# Varying a minibinder against a glycosyl hydrolase family 98 putative carbohydrate-binding module domain-containing protein

Target sequence: MHAHSRVEYFTAGRCEQVTALVGLDDETGARGTVAFEIRADGERAAATGLLTNSQDAQELTADVSGARTVTLVVTDGGDGNDYDHADWADLKVTC

Starting binder: NGDPDGDFKVTLELTRKSSNRFRIRLSIKLRGKPETEFAVNAARGDADKVIDAFRQFLDAILSEGAGEAEEFREMVISMFAAPLELVMFAEDQ

Co-folded model of the target and the binder:
């Protein structure tokens, strides 16, 4: 099964923490699931698990100290391509 | 790690207010100096303008003409260009 995910890169090397407020946009009424992750050097540093559009936005906090690469990932739940409704409402990077 | 890493702290906060409105805050704490913040509101497509504004703000804090200040400014810009691009350009069509 194909996982549709969005992989983004930070090449910071000197950052300590990433915090984000994430969730699904209920605008289209589509039923979907997405998961948000913050990875540090390819390893999961924080994750929400699968979220539905009926859940409140979640706050992620990841300790990324020492990481050369920080990746923000959105993965659908494997039953659709609704990651277009994923929303990074607030992003904070402390370096 | 060494002392230079522990002697400064830079925080980028990027808040999406709507599909085309963003608030960007840069906060800097340097060794022996008070914390200073700079914030702007921006629209999609304004990432270059935000980066330029950060560069000017960093120049003002770091004293003009210092070689170390130039390296620090470029380091901060390089660490935050991708997050700005990610959030401010995330809605490709």
């Amino acid at each position: 099964m194909h996982a549709h995910s969005r992989v983004e890169y930070f090449t910071a090397g000197r950052c300590e923490q990433v915090t984000a407020l994430v969730g699904l946009d209920d605008e289209t009424g589509a039923r979907g699931t997405v998961a948000f992750e913050i990875r540090a050097d390819g390893e999961r540093a924080a994750a929400t698990g699968l979220l539905t559009n009926s859940q409140d936005a979640q706050e992620l906090t990841a300790d990324v100290s020492g990481a050369r690469t920080v990746t923000l990932v959105v993965t659908d739940g494997g039953d659709g391509n609704d990651y277009d409704h994923a929303d990074w409402a607030d992003l904070k990077v402390t370096c | 790690n060494g002392d230079p890493d522990g002697d400064f702290k830079v925080t980028l906060e990027l808040t999406r207010k709507s599909s085309n409105r963003f608030r960007i805050r840069l906060s800097i704490k340097l060794r022996g100096k008070p914390e200073t913040e700079f914030a702007v509101n921006a629209a999609r497509g304004d990432a270059d303008k935000v980066i330029d504004a950060f560069r000017q703000f960093l120049d003002a804090i770091l004293s003009e003409g210092a070689g170390e200040a130039e390296e620090f400014r470029e380091m901060v810009i390089s660490m935050f260009a991708a997050p700005l691009e990610l959030v401010m350009f995330a809605e490709d069509q």

All structures and binding outcomes here come from prediction, and none from measurement.

## Val10Leu + Met79Arg

The binder's Val10 shared a backbone hydrogen bond with target Cys95, which Met79 also touched. Together, the substitutions impaired predicted binding. No reliable pose emerged, so the starting design remained the parent. Arginine may have put charge where a nonpolar group fitted better.

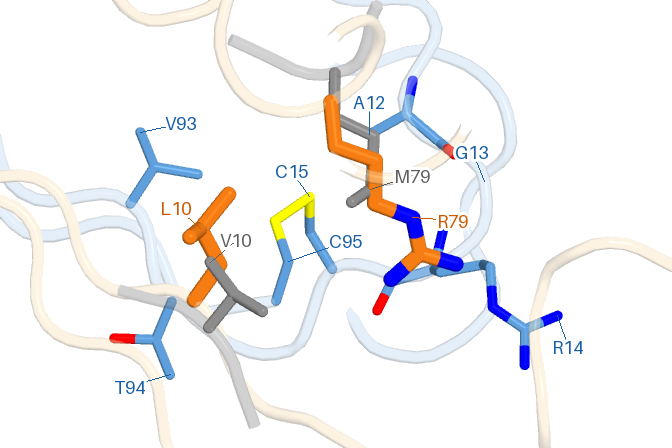
Val10Leu + Met79Arg overlaid on the parent's pose near target Arg14 and Cys95, with old side chains gray, new ones orange and target residues blue. Throughout, dashed lines are the polar contacts of just the one model drawn; a bond that most other predictions lack is treated as absent in the text.

## Glu13Leu + Ala82Tyr + Val87Ile

Glu13 rested on target Lys92, Ala82 grazed target Tyr9, and Val87 touched target Leu91. Modelled in complex, the variant seemed no different as a binder and was not kept. The pose shifted: Tyr82 reached the target's Val7, Trp88 and Leu91, while Ile87 made no steady contact. Gains and losses perhaps cancelled.

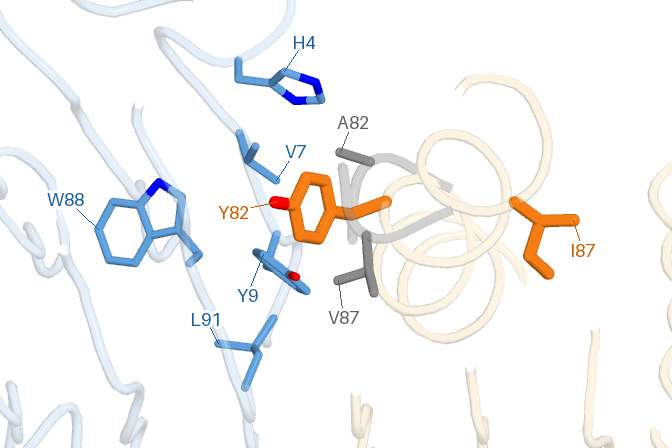
Ala82Tyr and Val87Ile near target Val7, Trp88 and Leu91, with the parent overlaid on the new pose.

## Met79Leu + Leu86Tyr

Met79 lay against target Cys95, and Leu86 against target Leu72. Versus the parent, this variant was predicted to bind worse. Its placement was uncertain, though tyrosine may have been too bulky at 86.

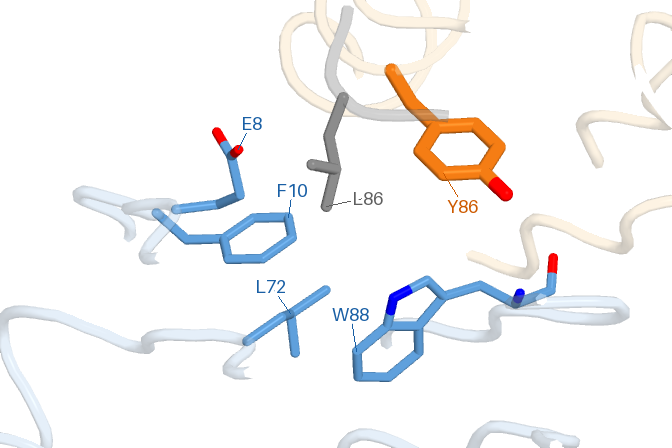
Leu86Tyr overlaid on the parent's pose near target Phe10, Leu72 and Trp88.

## Val10Thr + Met75Glu + Ala90Glu

Val10 paired with target Cys95, Met75 leaned on target Arg14, and Ala90 had no steady partner. Computed affinity matched the parent's, and the parent stayed. Thr10 added a hydrogen bond to that cysteine and Glu75 formed a salt bridge with the arginine. Such polar bonds may only repay the cost of shedding water.

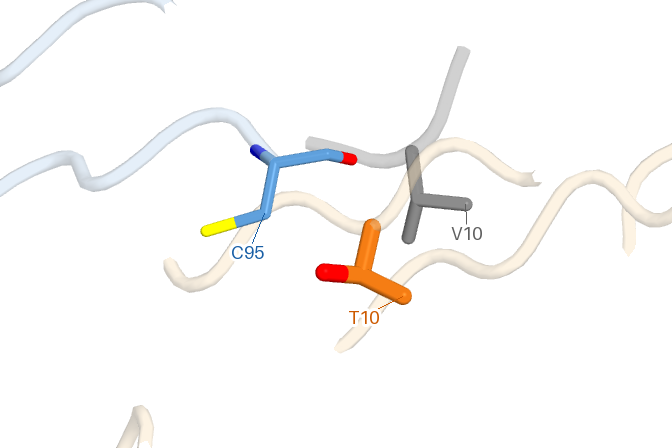
Val10Thr beside target Cys95.

## Leu12Met + Leu14Arg

These binder leucines made backbone hydrogen bonds with the target's Val93 and Leu91, respectively. Checked in silico, the pair looked like a downgrade. The model could not settle on a complex, possibly because a charged side chain at 14 disturbed nonpolar packing beside the paired strands.

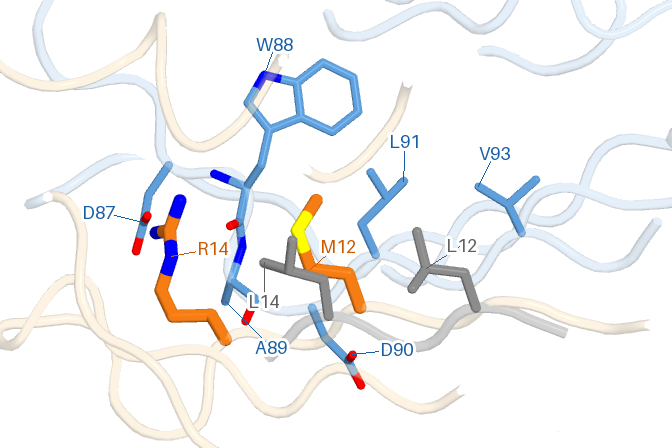
Leu12Met + Leu14Arg overlaid on the parent's pose near target Leu91 and Val93.

## Leu14Val + Met79Ile

Leu14 paired with target Leu91, and Met79 touched target Cys95. Predicted engagement of the target intensified, and this variant became the parent. Val14 kept the backbone bond, while Ile79 met the target's Thr11 and Cys15. Valine's preference for strands or isoleucine's fit could have been responsible.

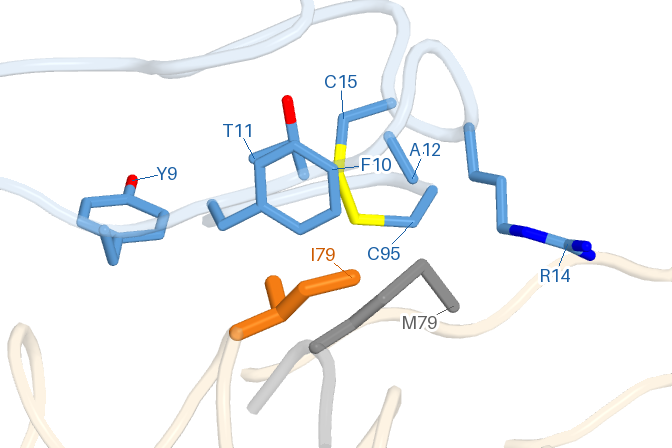
Met79Ile among target Thr11, Cys15 and Cys95.

## Leu62Phe + Pro83Met

Leu62 had no steady target contact, whereas Pro83, in the binder's second helix, sat on target Tyr9 and Leu91. The substitutions greatly improved predicted binding and were both carried forward. Met83 kept those partners and reached target Val93, while Phe62 stayed off the interface. Methionine plausibly filled the hydrophobic patch better and relieved a proline-strained helix, although Phe62 may have helped indirectly.

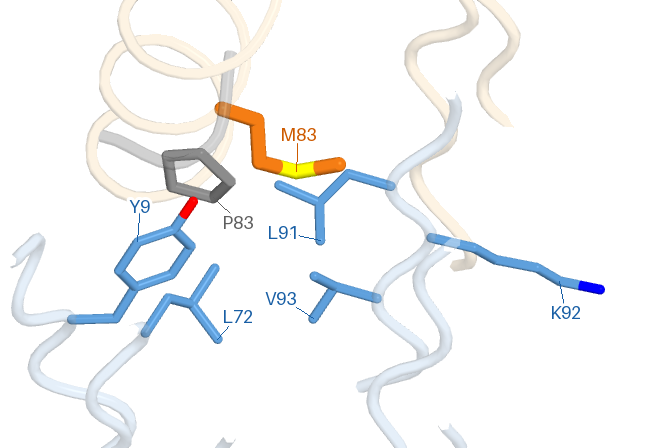
Pro83Met against target Tyr9, Leu91 and Val93.

## Ile79Phe + Val87Ile

In the new parent, Ile79 contacted target Tyr9 and Val93, and Val87 contacted target Leu91. The modelled variant appeared a much weaker binder. It had no dependable pose. Since Ile87 had appeared earlier without net harm, crowding by Phe79 seemed the likelier cause.

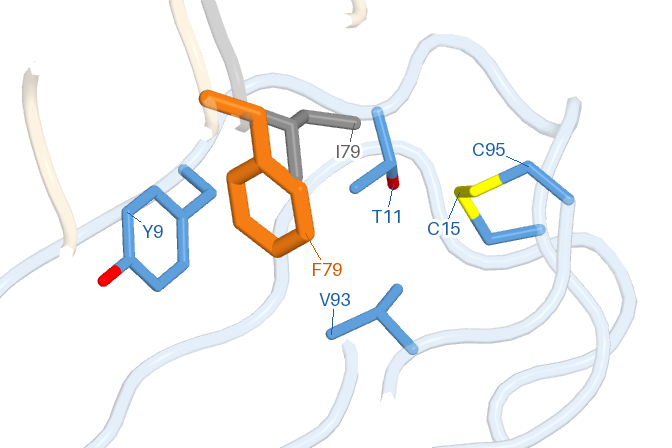
Ile79Phe near target Tyr9, Val93 and Cys95.

## Asn1Ser + Met75Leu

Asn1 had a backbone hydrogen bond to target Gly13, and Met75 lay across target Thr11, Arg14 and Cys95. The variant was predicted to bind about as well as the parent, which was retained. Ser1 lost the bond, suggesting it was dispensable, and Leu75 found alternative packing on the target's Phe10, Thr11, Ala12 and Arg14.

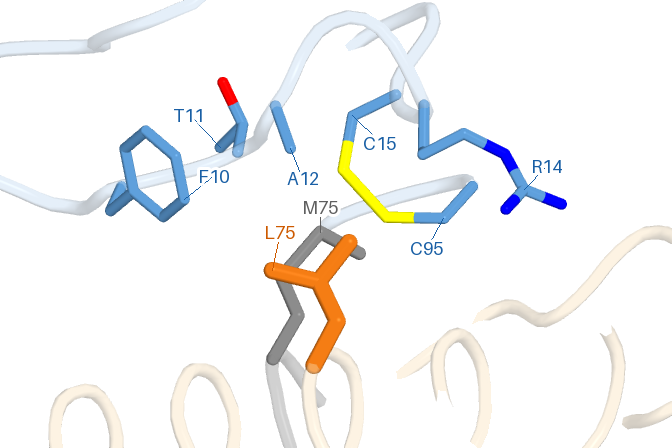
Met75Leu beside target Phe10, Thr11, Ala12 and Arg14.

## Met75Ile + Ile79Val + Met83Arg

These helix residues covered a target surface running from Arg14 and Cys95 to Tyr9, Leu91 and Val93. Computed affinity fell sharply. No credible complex formed. Burying arginine in the hydrophobic site of Met83 could explain this, though the other substitutions may have contributed.

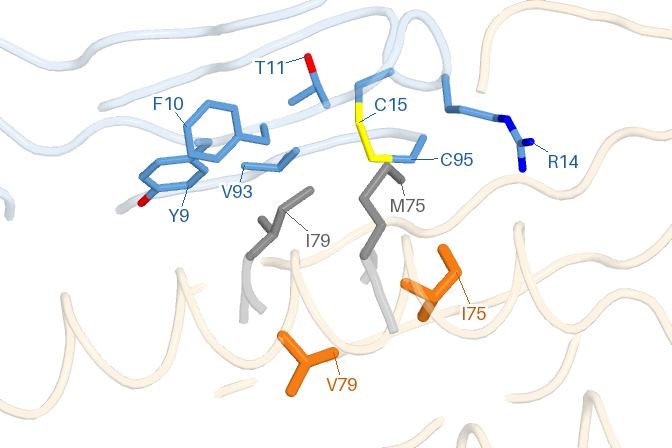
Met75Ile and Ile79Val overlaid on the parent's pose near target Tyr9, Arg14 and Val93.

## Asn1Trp + Leu12Phe

Asn1 and Leu12 made backbone bonds to target Gly13 and Val93, respectively. In silico, this looked like a large downgrade. Trp1 had no steady contact. Phe12 kept its bond and pressed on the valine, but binder Phe72 lost target Arg14 and Cys95, so the ring at 12 may have displaced the helix.

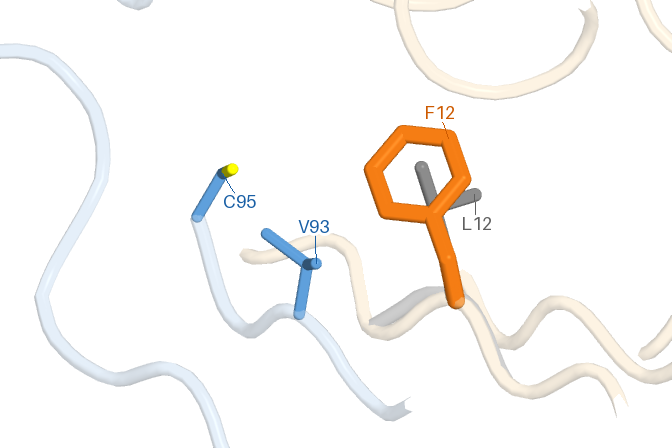
Leu12Phe beside target Val93 and Cys95.

## Glu68Gly + Ile79Val

Glu68 only brushed target Arg14, while Ile79 rested on target Tyr9 and Val93. Predicted engagement persisted essentially unchanged, leaving the parent in place. Gly68 made no steady contact, and Val79 kept both partners. Valine thus seemed tolerable here, pointing to Arg83 or Ile75 in the earlier triple substitution.

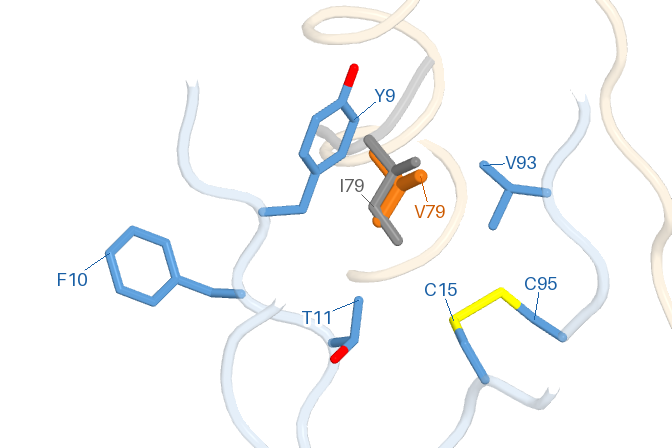
Ile79Val against target Tyr9 and Val93.

## Ile24Gly + Leu86Val + Val87Ile

Ile24 had no steady target contact. Leu86 touched the target's Val7, Leu72 and Trp88, and Val87 its Leu91. The substitutions improved predicted binding, and all entered the parent. Val86 added target Leu91, Ile87 spread across target Trp88 through Leu91, and binder Glu85 gained a hydrogen bond to target His4. A smaller residue beside a larger one may have seated the helix better, though Gly24's role was unresolved.

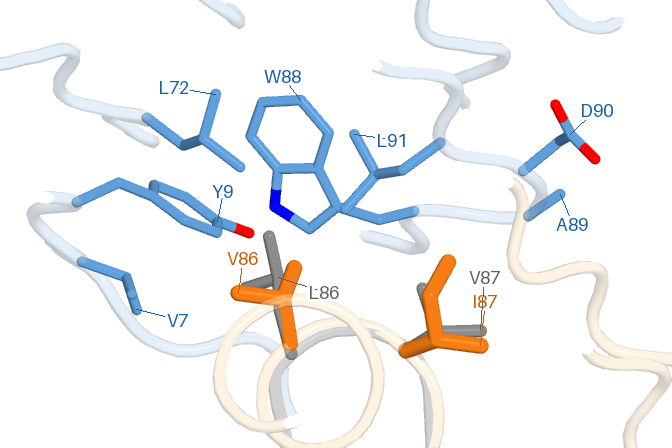
Leu86Val and Val87Ile against target Val7, Leu72, Trp88 and Leu91.

## Val10Ile + Phe72Leu

Val10 paired with target Cys95, and Phe72 lay on target Arg14. The modelled variant seemed equivalent to the parent and was set aside. Ile10 preserved the backbone bond, while Leu72 only skimmed the arginine, suggesting that the aromatic contact mattered little.

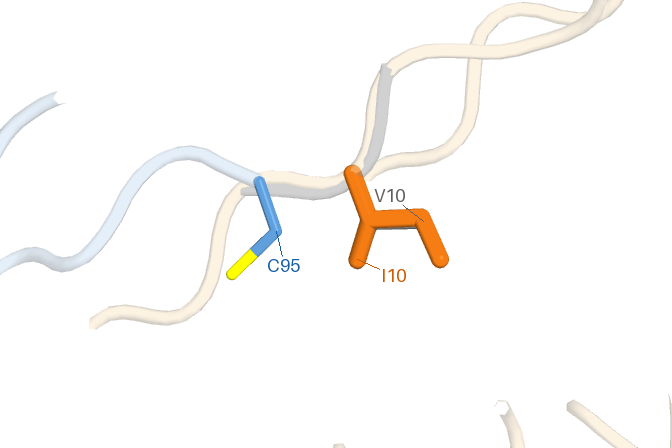
Val10Ile beside target Cys95.

## Val10Glu + Arg25Gly

Val10 bonded to target Cys95, while Arg25 sat near the like-charged target Lys92. Versus the parent, the variant was predicted to bind far worse. The pose moved, Glu10 lost its contact, and Gly25, on the binder's second strand, paired with target Asp90 and Leu91. Disrupted strand pairing probably outweighed any relief of repulsion.

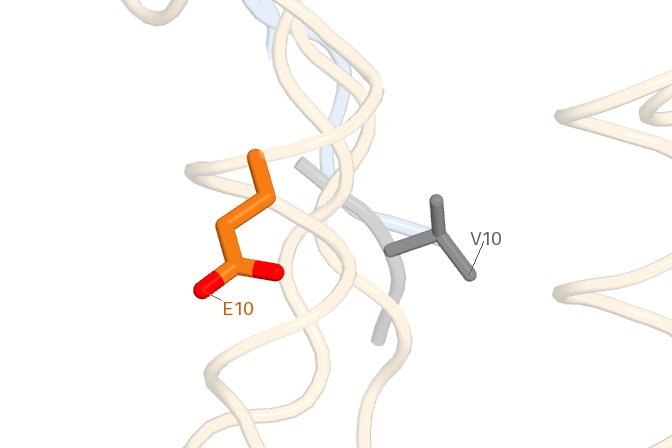
Val10Glu with the parent overlaid on the new pose, and no target residue close enough to draw.

## Leu12Ile + Ala90Ser

Leu12 paired with target Val93, and Ala90 touched target Met1 and His2. Computed affinity was level with the parent's, so neither substitution was adopted. Ile12 kept the pairing, but Ser90 barely reached the target and nearby bonds to target His2 and His4 disappeared. Those bonds may contribute little individually.

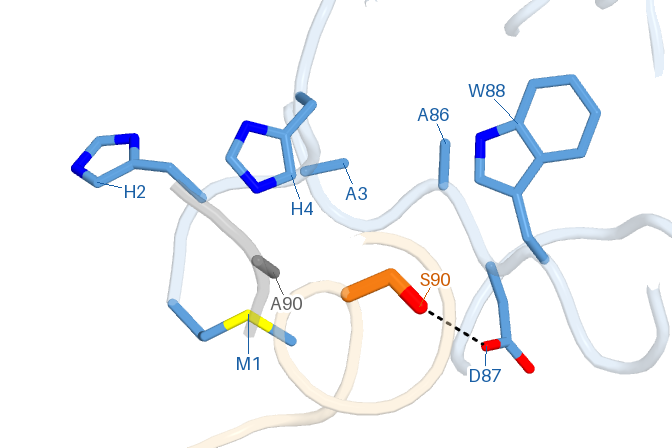
Ala90Ser near target Met1, His2, Ala3 and Ala86.

## Arg16Ile + Glu91Ala

Arg16 formed a salt bridge with target Asp87 and a backbone bond with target Ala89. Glu91 held target His2 and His4. The computed result looked like a downgrade. Ile16 kept the backbone bond but lost the salt bridge, and Ala91 let go of both histidines. Either loss could have mattered.

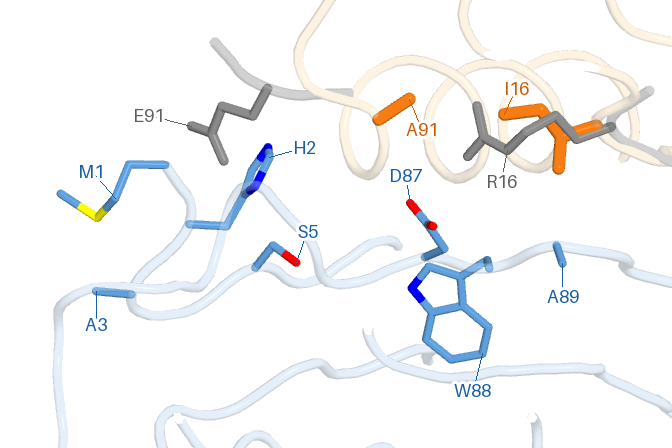
Arg16Ile + Glu91Ala near target His2, Asp87 and Ala89.

## Val10Ala + Ala90Ser

Val10 paired with target Cys95, and Ala90 rested on target Met1 and His2. Predicted engagement held steady, and the parent was kept. Ser90 hydrogen-bonded to the histidine's backbone as binder Glu91 lost its own bond there. Ala10 maintained the pairing, suggesting that this contact depended mainly on the backbone.

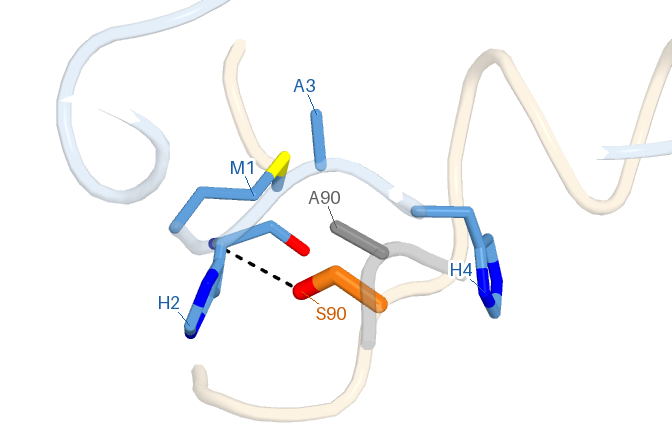
Ala90Ser beside target Met1 and His2.

## What this target wants from a binder

The best design combined Leu14Val, Ile24Gly, Leu62Phe, Met79Ile, Pro83Met, Leu86Val and Val87Ile. It had a confidently modelled interface and was predicted to bind far better than the start.

Final binder: NGDPDGDFKVTLEVTRKSSNRFRGRLSIKLRGKPETEFAVNAARGDADKVIDAFRQFLDAIFSEGAGEAEEFREMVISIFAAMLEVIMFAEDQ

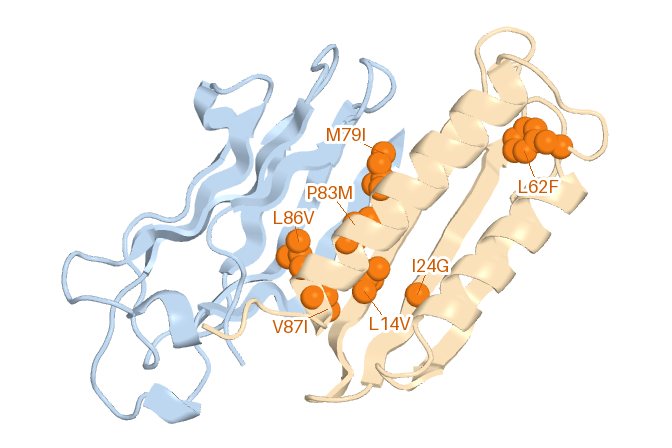
The final complex, with the target pale blue, the binder pale orange and side chains that differ from the start as orange spheres.

The predictions favor a binder strand whose positions 10, 12, 14 and 16 pair, backbone to backbone, with the target's Cys95, Val93, Leu91 and Ala89. Valine, isoleucine, threonine or alanine suited 10, leucine or isoleucine suited 12, and valine suited 14. Arg16 appears worth keeping opposite target Asp87.

They also favor aliphatic helix side chains over the target's Val7, Tyr9, Leu72, Trp88, Leu91 and Val93: isoleucine or valine at 79, methionine at 83, valine at 86 and isoleucine at 87. Binder positions 72, 75 and 90 were more forgiving.

The models disfavored variants with arginine at 14, 79 or 83, aromatic rings at 12, 79 or 86, or Glu10 together with Gly25. Because every substitution arrived with others, these preferences remain inferences.